# Substitutions in a nanobody against a DUF2171 domain-containing protein

The target, a DUF2171 domain-containing protein from Burkholderiaceae: MNCKPGDLAITTTRGRSIDVATPGILGRVVEVVRAASSHEVFVSTAGARFQFTGTSPAWVVKSRDLLPWKSGAGPNAGQVHFFHERPVQDAVLLPLGGVPVHDEQHDEVPA

The starting binder, a nanobody numbered sequentially along its chain: EVQLVESGGGLVQAGGSLRLSCVASGITISNLILAWYRQPPGNERDWVATIHRRRIVYADSVKGRFTVSRDNAKNTLYLQMNSLEPEDTATYYCWDYHNDIWGQGTLVTVSS

Predicted complex (target, then binder):
């Protein structure tokens, strides 16, 4: 698991495109709220109901600004809607403040 | 008042390099979450890279070609852009997550 509840994290591809194919979702700073449940339903600001159907570990995340989500399936397939909270797979989240206490001393950072 | 000012943009041929600067005033940048974004003409703003302390994350489209660095003494964030391609043509913005402040941008044009 890359994240835990309360972490600030950044959304990135990390070489995975399908769960982050939504335009505008990359590079977002989000707060990790809680584990997302398979088949959990989320409601957009416009009232659209999207269902998370991912099989990999995921987090419900929130952001100061609205988060876009493009469904690949269901009645809203191909549409982008905006959410206060949405699921994001753990594998595409990189914690910004959740690193070990020795991050600066032991991590290699490109010059 | 917090301000971010980008500079260093210009016209460059494909394969060339540019270094962009983002000078911050009114805030010390050393512990901030800061980012570079770009907006190609007629398109939406795209994420380029984010830095927090010593962690730097790049969008896949620029990884290996662009390098972010920070000079805390000059309170300046840099974007070194190498192997530039025409699709890198955009107005480049720096962004401060904590204050939600954007610079006014600097235009980079890459000719083929």
């Amino acid at each position: 698991m890359n994240c835990k509840p309360g972490d600030l994290a950044i959304t990135t591809t990390r070489g995975r495109s399908i769960d982050v194919a939504t335009p505008g979702i990359l590079g977002r700073v989000v707060e990790v709220v809680r584990a997302a449940s398979s088949h959990e339903v989320f409601v957009s600001t416009a009232g659209a109901r999207f269902q998370f159907t991912g099989t990999s570990p995921a987090w419900v995340v929130k952001s100061r600004d609205l988060l876009p989500w493009k469904s690949g399936a269901g009645p809203n397939a191909g549409q982008v809607h905006f959410f206060h909270e949405r699921p994001v797979q753990d594998a595409v989240l990189l914690p910004l403040g959740g690193v070990p206490v020795h991050d600066e001393q032991h991590d290699e950072v490109p010059a | 008042e917090v301000q971010l000012v980008e500079s260093g943009g210009g016209l460059v041929q494909a394969g060339g390099s540019l270094r962009l600067s983002c000078v911050a005033s009114g805030i010390t940048i050393s512990n901030l979450i800061l980012a570079w974004y770009r907006q190609p003409p007629g398109n939406e703003r795209d994420w380029v890279a984010t830095i927090h302390r010593r962690r730097i994350v790049y969008a896949d489209s620029v990884k290996g070609r662009f390098t972010v660095s920070r000079d805390n003494a000059k309170n300046t964030l840099y974007l070194q852009m190498n192997s530039l391609e025409p699709e890198d043509t955009a107005t480049y913005y720096c962004w401060d997550y904590h204050n939600d402040i954007w610079g006014q941008g600097t235009l980079v044009t890459v000719s083929s």

Every structure and every effect on binding here is a computational prediction, not a measurement.

## Arg55 to Ser, Tyr97 to Gly, Asp100 to Phe

Problem: What consequence do these three substitutions have for binding?

Solution: Predicted binding becomes far weaker, and the mutant cannot be placed reliably. In the starting binder, Arg55 in CDR2 rests against target Leu94. In CDR3, Tyr97 touches target Val29 and Arg64, with a backbone hydrogen bond to the latter, while Asp100 forms a salt bridge with that arginine. No single substitution can be blamed. The starting design remains the incumbent, the best so far.

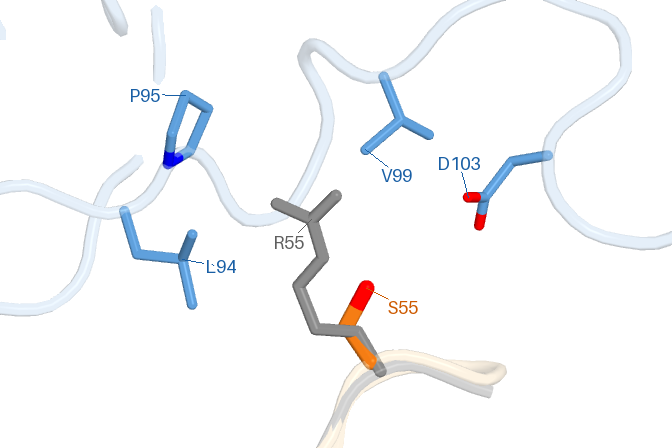
Arg55 to Ser, overlaid on the earlier pose near target Leu94 and Pro95, with the old side chain gray, the new one orange and the target blue. Only one of the repeated predictions is pictured each time, with dashes for its possible hydrogen bonds; the description keeps to bonds found in a majority of the models.

## Ile33 to Leu, Tyr97 to Ser

Problem: How does this pair affect the favourability of binding?

Solution: Computed favourability drops sharply, with no dependable pose. Ile33 in CDR1 normally meets target Val29 and Leu96. Leucine keeps its hydrophobic character, whereas serine discards the ring at binder position 97, plausibly the more disruptive change.

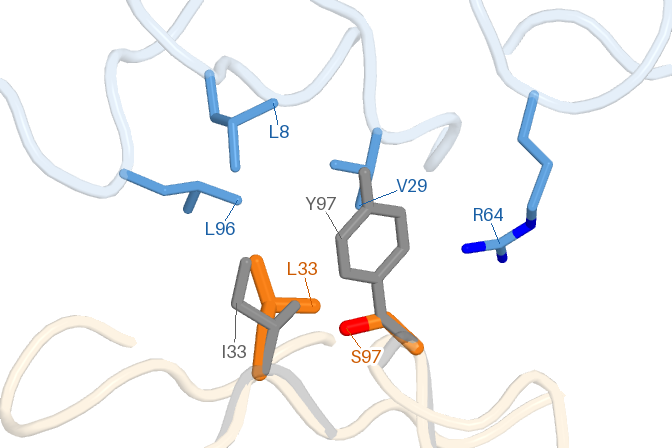
Tyr97 to Ser and Ile33 to Leu, overlaid on the earlier pose near target Val29, Arg64 and Leu96.

## Ile33 to Tyr, Arg55 to Tyr

Problem: Could two tyrosines boost affinity?

Solution: No, predicted affinity falls steeply, and the binder's placement is uncertain. The original residues lie against target Val29, Leu96 and Leu94. Rigid rings may fit poorly there, though either could be responsible.

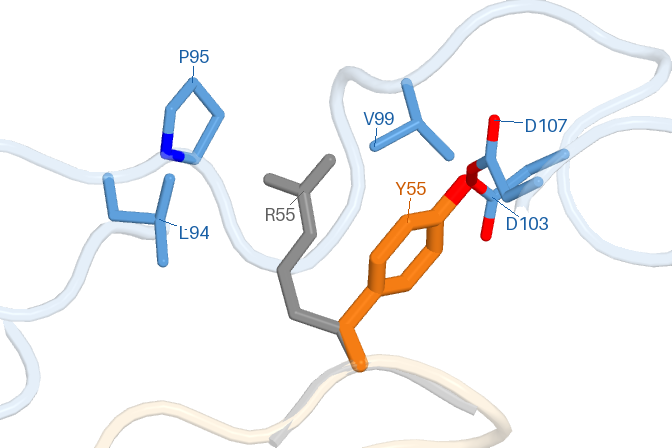
Arg55 to Tyr, overlaid on the earlier pose near target Leu94 and Pro95.

## Tyr97 to Asp

Problem: In short, what is the expected effect of aspartate here?

Solution: It is expected to diminish binding greatly, leaving no trustworthy pose. Aspartate could in principle pair with target Arg64, but its short, charged side chain is probably a poor substitute for a ring against target Val29.

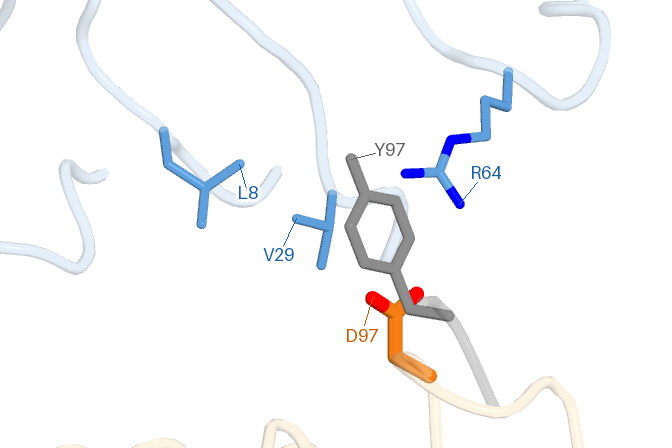
Tyr97 to Asp, with target Leu8, Val29 and Arg64.

## Ile33 to Leu, Arg55 to Asp

Problem: Will these substitutions let the binder engage more strongly?

Solution: No, it is predicted to engage less strongly. Leu33 keeps target Val29 but loses Leu96. Asp55 leaves target Leu94 and only grazes Leu96, Gly97 and Gly98. The binder shifts, separating its Trp47 from target Leu26 and its Thr50 from target Ile10, and breaking its His52 hydrogen bond to the target Leu96 backbone.

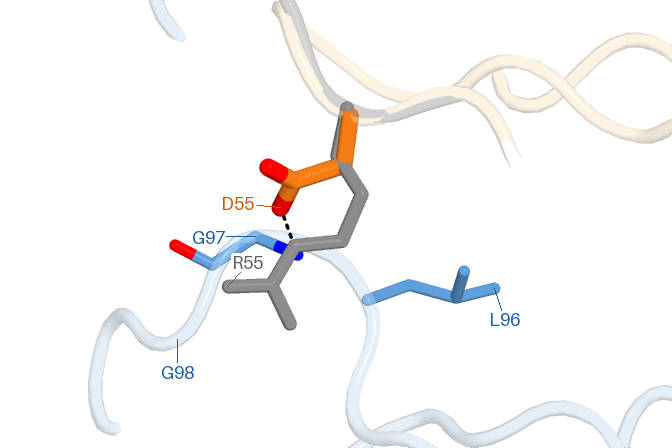
Arg55 to Asp near target Leu96, Gly97 and Gly98, with the old binder overlaid on the new pose.

## Tyr97 to Glu

Problem: What does glutamate here do to binding?

Solution: Modelled binding becomes weaker. In a shifted pose, Glu97 retains the target Val29 contact and the backbone hydrogen bond to target Arg64, and adds a salt bridge with that arginine. Its extra methylene may explain why it does less harm than aspartate, but the charge pair apparently cannot replace the ring.

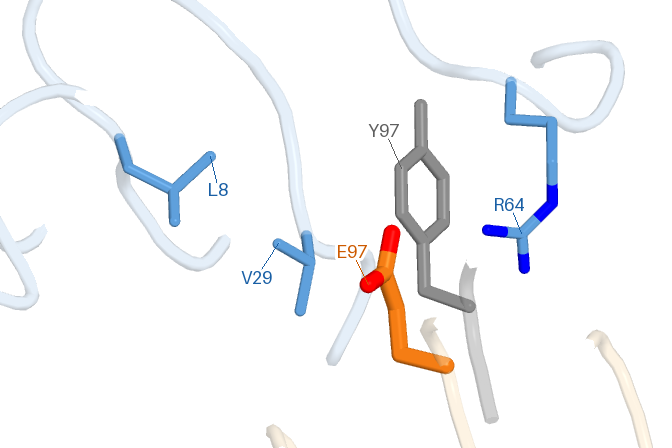
Tyr97 to Glu, with target Leu8, Val29 and Arg64.

## Thr50 to Ile

Problem: How does this CDR2 substitution affect the favourability of binding?

Solution: Predicted favourability goes down. Ile50 keeps threonine's contact with target Ile10 and reaches target Leu96, but the pose moves. Binder Trp47 trades target Leu26 for Thr12, binder His52 loses its hydrogen bond, and binder Asp60 no longer nestles against target Thr13. The added bulk seems to disturb more than it gains.

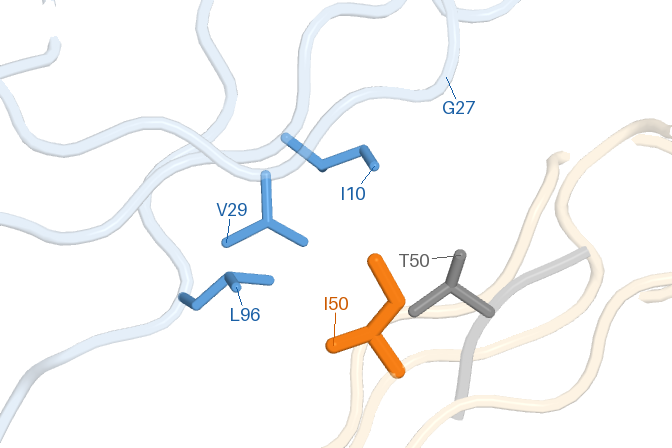
Thr50 to Ile, with target Ile10, Gly27, Val29 and Leu96.

## Tyr97 to Gly

Problem: Could glycine alone boost affinity?

Solution: No, computed affinity is far lower, with no credible pose. Glycine offers target Val29 no side chain and may loosen CDR3. This substitution alone could account for the first mutant's decline.

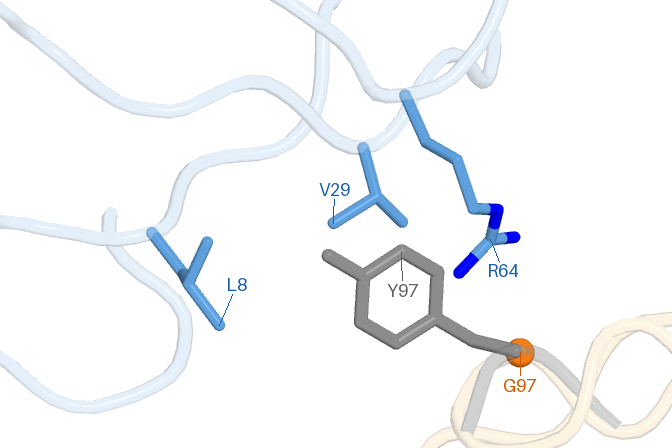
Tyr97 to Gly, overlaid on the earlier pose near target Leu8, Val29 and Arg64.

## Arg54 to Phe, Trp95 to Asp, Asp100 to Glu

Problem: What is the expected effect of this trio?

Solution: It is expected to diminish binding. Phe54 in CDR2 loses arginine's contact with target Val109. In CDR3, Trp95 only brushes target Val29 and Arg64, whereas Asp95 forms a salt bridge with Arg64. Glu100 still touches that arginine but loses its own bridge. The pose shifts, and the salt bridge is relocated rather than added.

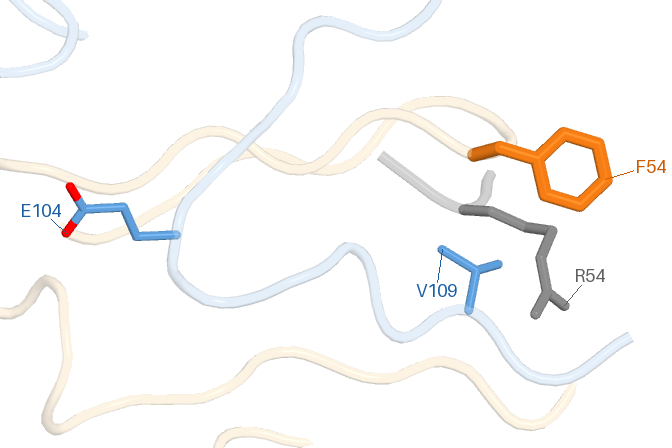
Arg54 to Phe, with target Glu104 and Val109.

## Ile33 to Leu, Trp95 to Tyr, Tyr97 to Met

Problem: Will these substitutions let the binder hold on more strongly?

Solution: No, the predicted hold is far weaker, and no pose is convincing. All three original residues lie near target Val29. Reshaping them together may spoil that fit despite the largely hydrophobic replacements, so methionine cannot be judged separately.

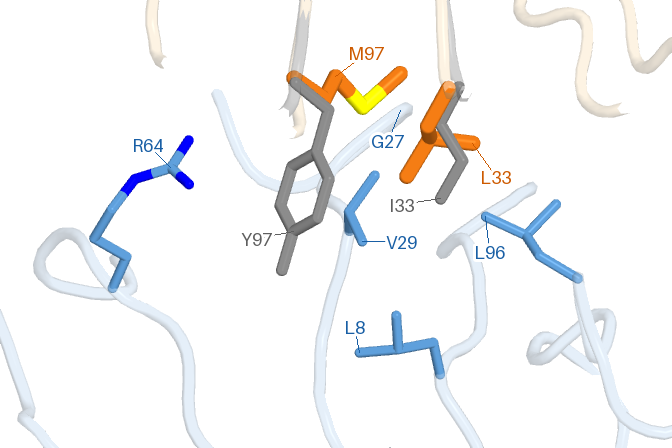
Tyr97 to Met and Ile33 to Leu, overlaid on the earlier pose near target Val29, Arg64 and Leu96.

## Ile56 to Leu, Asp100 to Arg

Problem: What consequence does this pair have for binding?

Solution: Predicted binding becomes stronger, and this mutant is the new incumbent. Binder position 56, in CDR2, makes no lasting target contact either way. Asp100 pairs with target Arg64 but sits near the like-charged Asp65. Arg100 reverses this, bridging to Asp65 while lying against Arg64. Binder Asp60 also gains a hydrogen bond to the target Gly15 backbone. The charge swap is the likelier cause, though it is not isolated.

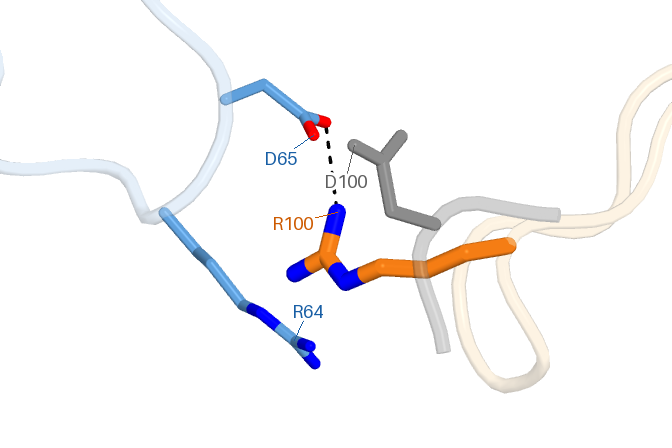
Asp100 to Arg, with target Arg64 and Asp65.

## His52 to Met, Arg55 to Tyr, Arg100 to Tyr

Problem: How is the favourability of binding affected by these three?

Solution: Computed favourability goes far down. The incumbent's His52 and Arg55, both in CDR2, hydrogen-bond to the target backbone at Leu96 and Pro95, respectively. In a shifted pose, Met52 and Tyr55 merely lean on Leu96. Tyr100 touches target Arg64 and Asp65 without a salt bridge. Nonpolar contact seems a poor exchange for these polar links.

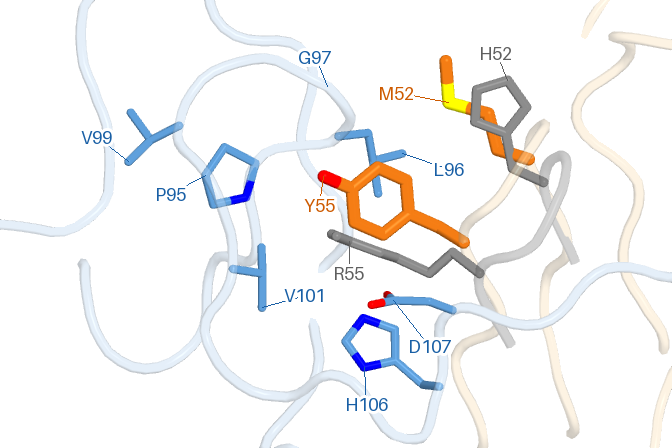
Arg55 to Tyr and His52 to Met, with target Pro95, Leu96 and Gly97.

## Arg100 to Asn

Problem: Could a neutral amide here boost affinity?

Solution: No, it is predicted to reduce affinity. Asn100 still touches target Arg64 and removes the like-charge pairing, but forfeits the bridge to target Asp65. The binder shifts, losing its Val57 contact with target Thr12 and its Asp60 bond to target Gly15. The bridge appears to outweigh the repulsion.

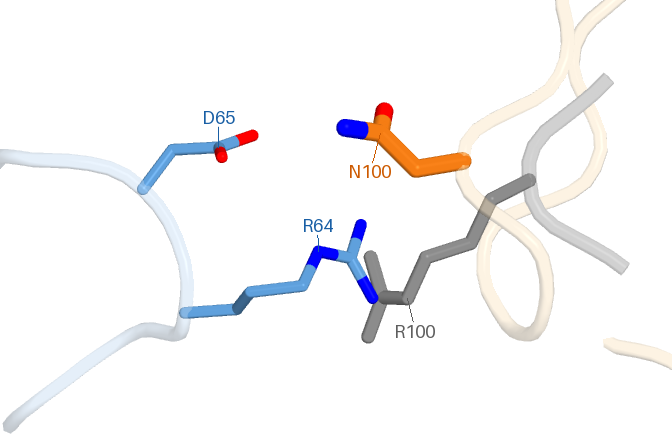
Arg100 to Asn, with target Arg64 and Asp65.

## Arg55 to Gln

Problem: Briefly, what effect is expected from glutamine here?

Solution: It is expected to enhance binding, and it joins Leu56 and Arg100 in the incumbent. Gln55 keeps the hydrogen bond to the target Pro95 backbone, adds one to target Gly97, and contacts target Leu96 instead of Leu94. The pose shifts and binder His52 loses its bond to Leu96. An amide, able to donate and accept hydrogen bonds, seems well matched to this stretch of backbone.

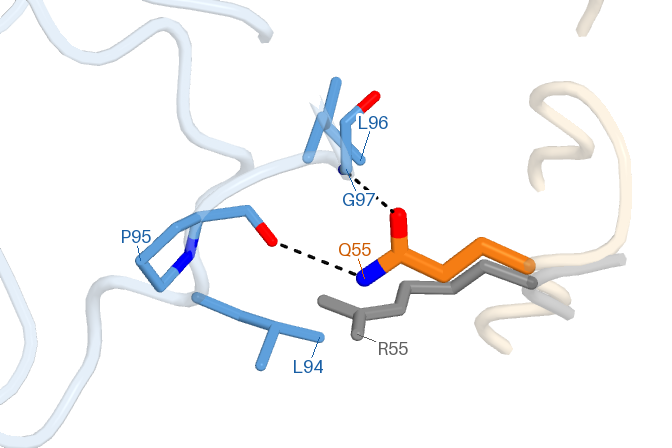
Arg55 to Gln, with target Leu94, Pro95, Leu96 and Gly97.

## Ile33 to Leu, Val57 to Ile

Problem: Will this pair let the binder engage more strongly?

Solution: No, predicted binding is about as strong, and the incumbent stays. Leu33 retains target Val29 but loses Leu96. Ile57 in CDR2 retains target Thr12 and Leu94 but loses Ile10. Binder Arg100 gains closer contact with target Asp65. These conservative changes appear tolerated together.

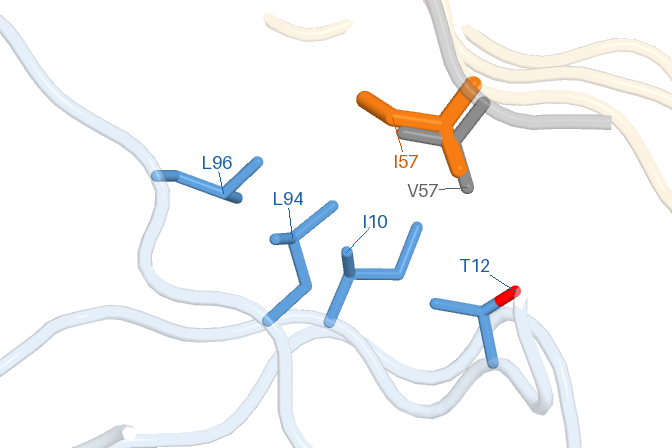
Val57 to Ile, with target Ile10, Thr12, Leu94 and Leu96.

## Arg54 to Ile, Tyr97 to Trp, His98 to Asn

Problem: What do these three substitutions do to binding?

Solution: Modelled binding becomes stronger, and this mutant takes over as incumbent. Tyr97 by now contacts only target Val29, while Trp97 also reaches target Leu8. Binder position 54 has no stable contact before or after, and Asn98 in CDR3 only skims target Arg64, where histidine made no lasting contact. The larger ring is a plausible cause, but it is not tested alone.

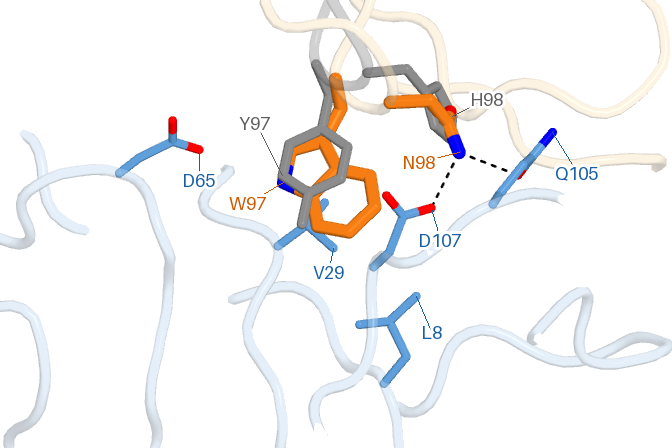
Tyr97 to Trp and His98 to Asn, with target Leu8, Val29 and Asp65.

## What this target wants from a binder

The best design carries Ile54, Gln55, Leu56, Trp97, Asn98 and Arg100. It is predicted to bind far better than the start, with a confidently modelled interface.

Its sequence: EVQLVESGGGLVQAGGSLRLSCVASGITISNLILAWYRQPPGNERDWVATIHRIQLVYADSVKGRFTVSRDNAKNTLYLQMNSLEPEDTATYYCWDWNNRIWGQGTLVTVSS

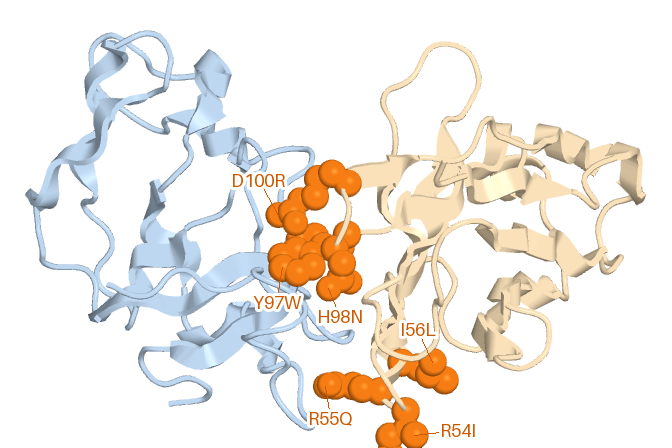
The final complex, with the target pale blue, the binder pale orange and the substituted side chains as orange spheres.

The predictions favor a large aromatic at binder position 97, covering target Val29 and Leu8. They favor glutamine at binder position 55, bonding to the target backbone at Pro95 and Gly97, and arginine at binder position 100, pairing with target Asp65.

Retained binder residues carry the rest. Ile33 meets target Val29, while Trp47, Thr50 and Val57 gather around target Ile10. His52 hydrogen-bonds to target Gly97, and Asp60 to target Thr13 and Gly15. Trp47 and Asp60 are never varied, so their alternatives are unknown.

On the binder, the predictions argue against glycine or acidic residues at 97, isoleucine at 50 and asparagine at 100. Serine, aspartate and tyrosine at 55 also fare poorly, though only in combinations. An extra contact or salt bridge is not enough when it comes at the expense of the surrounding fit.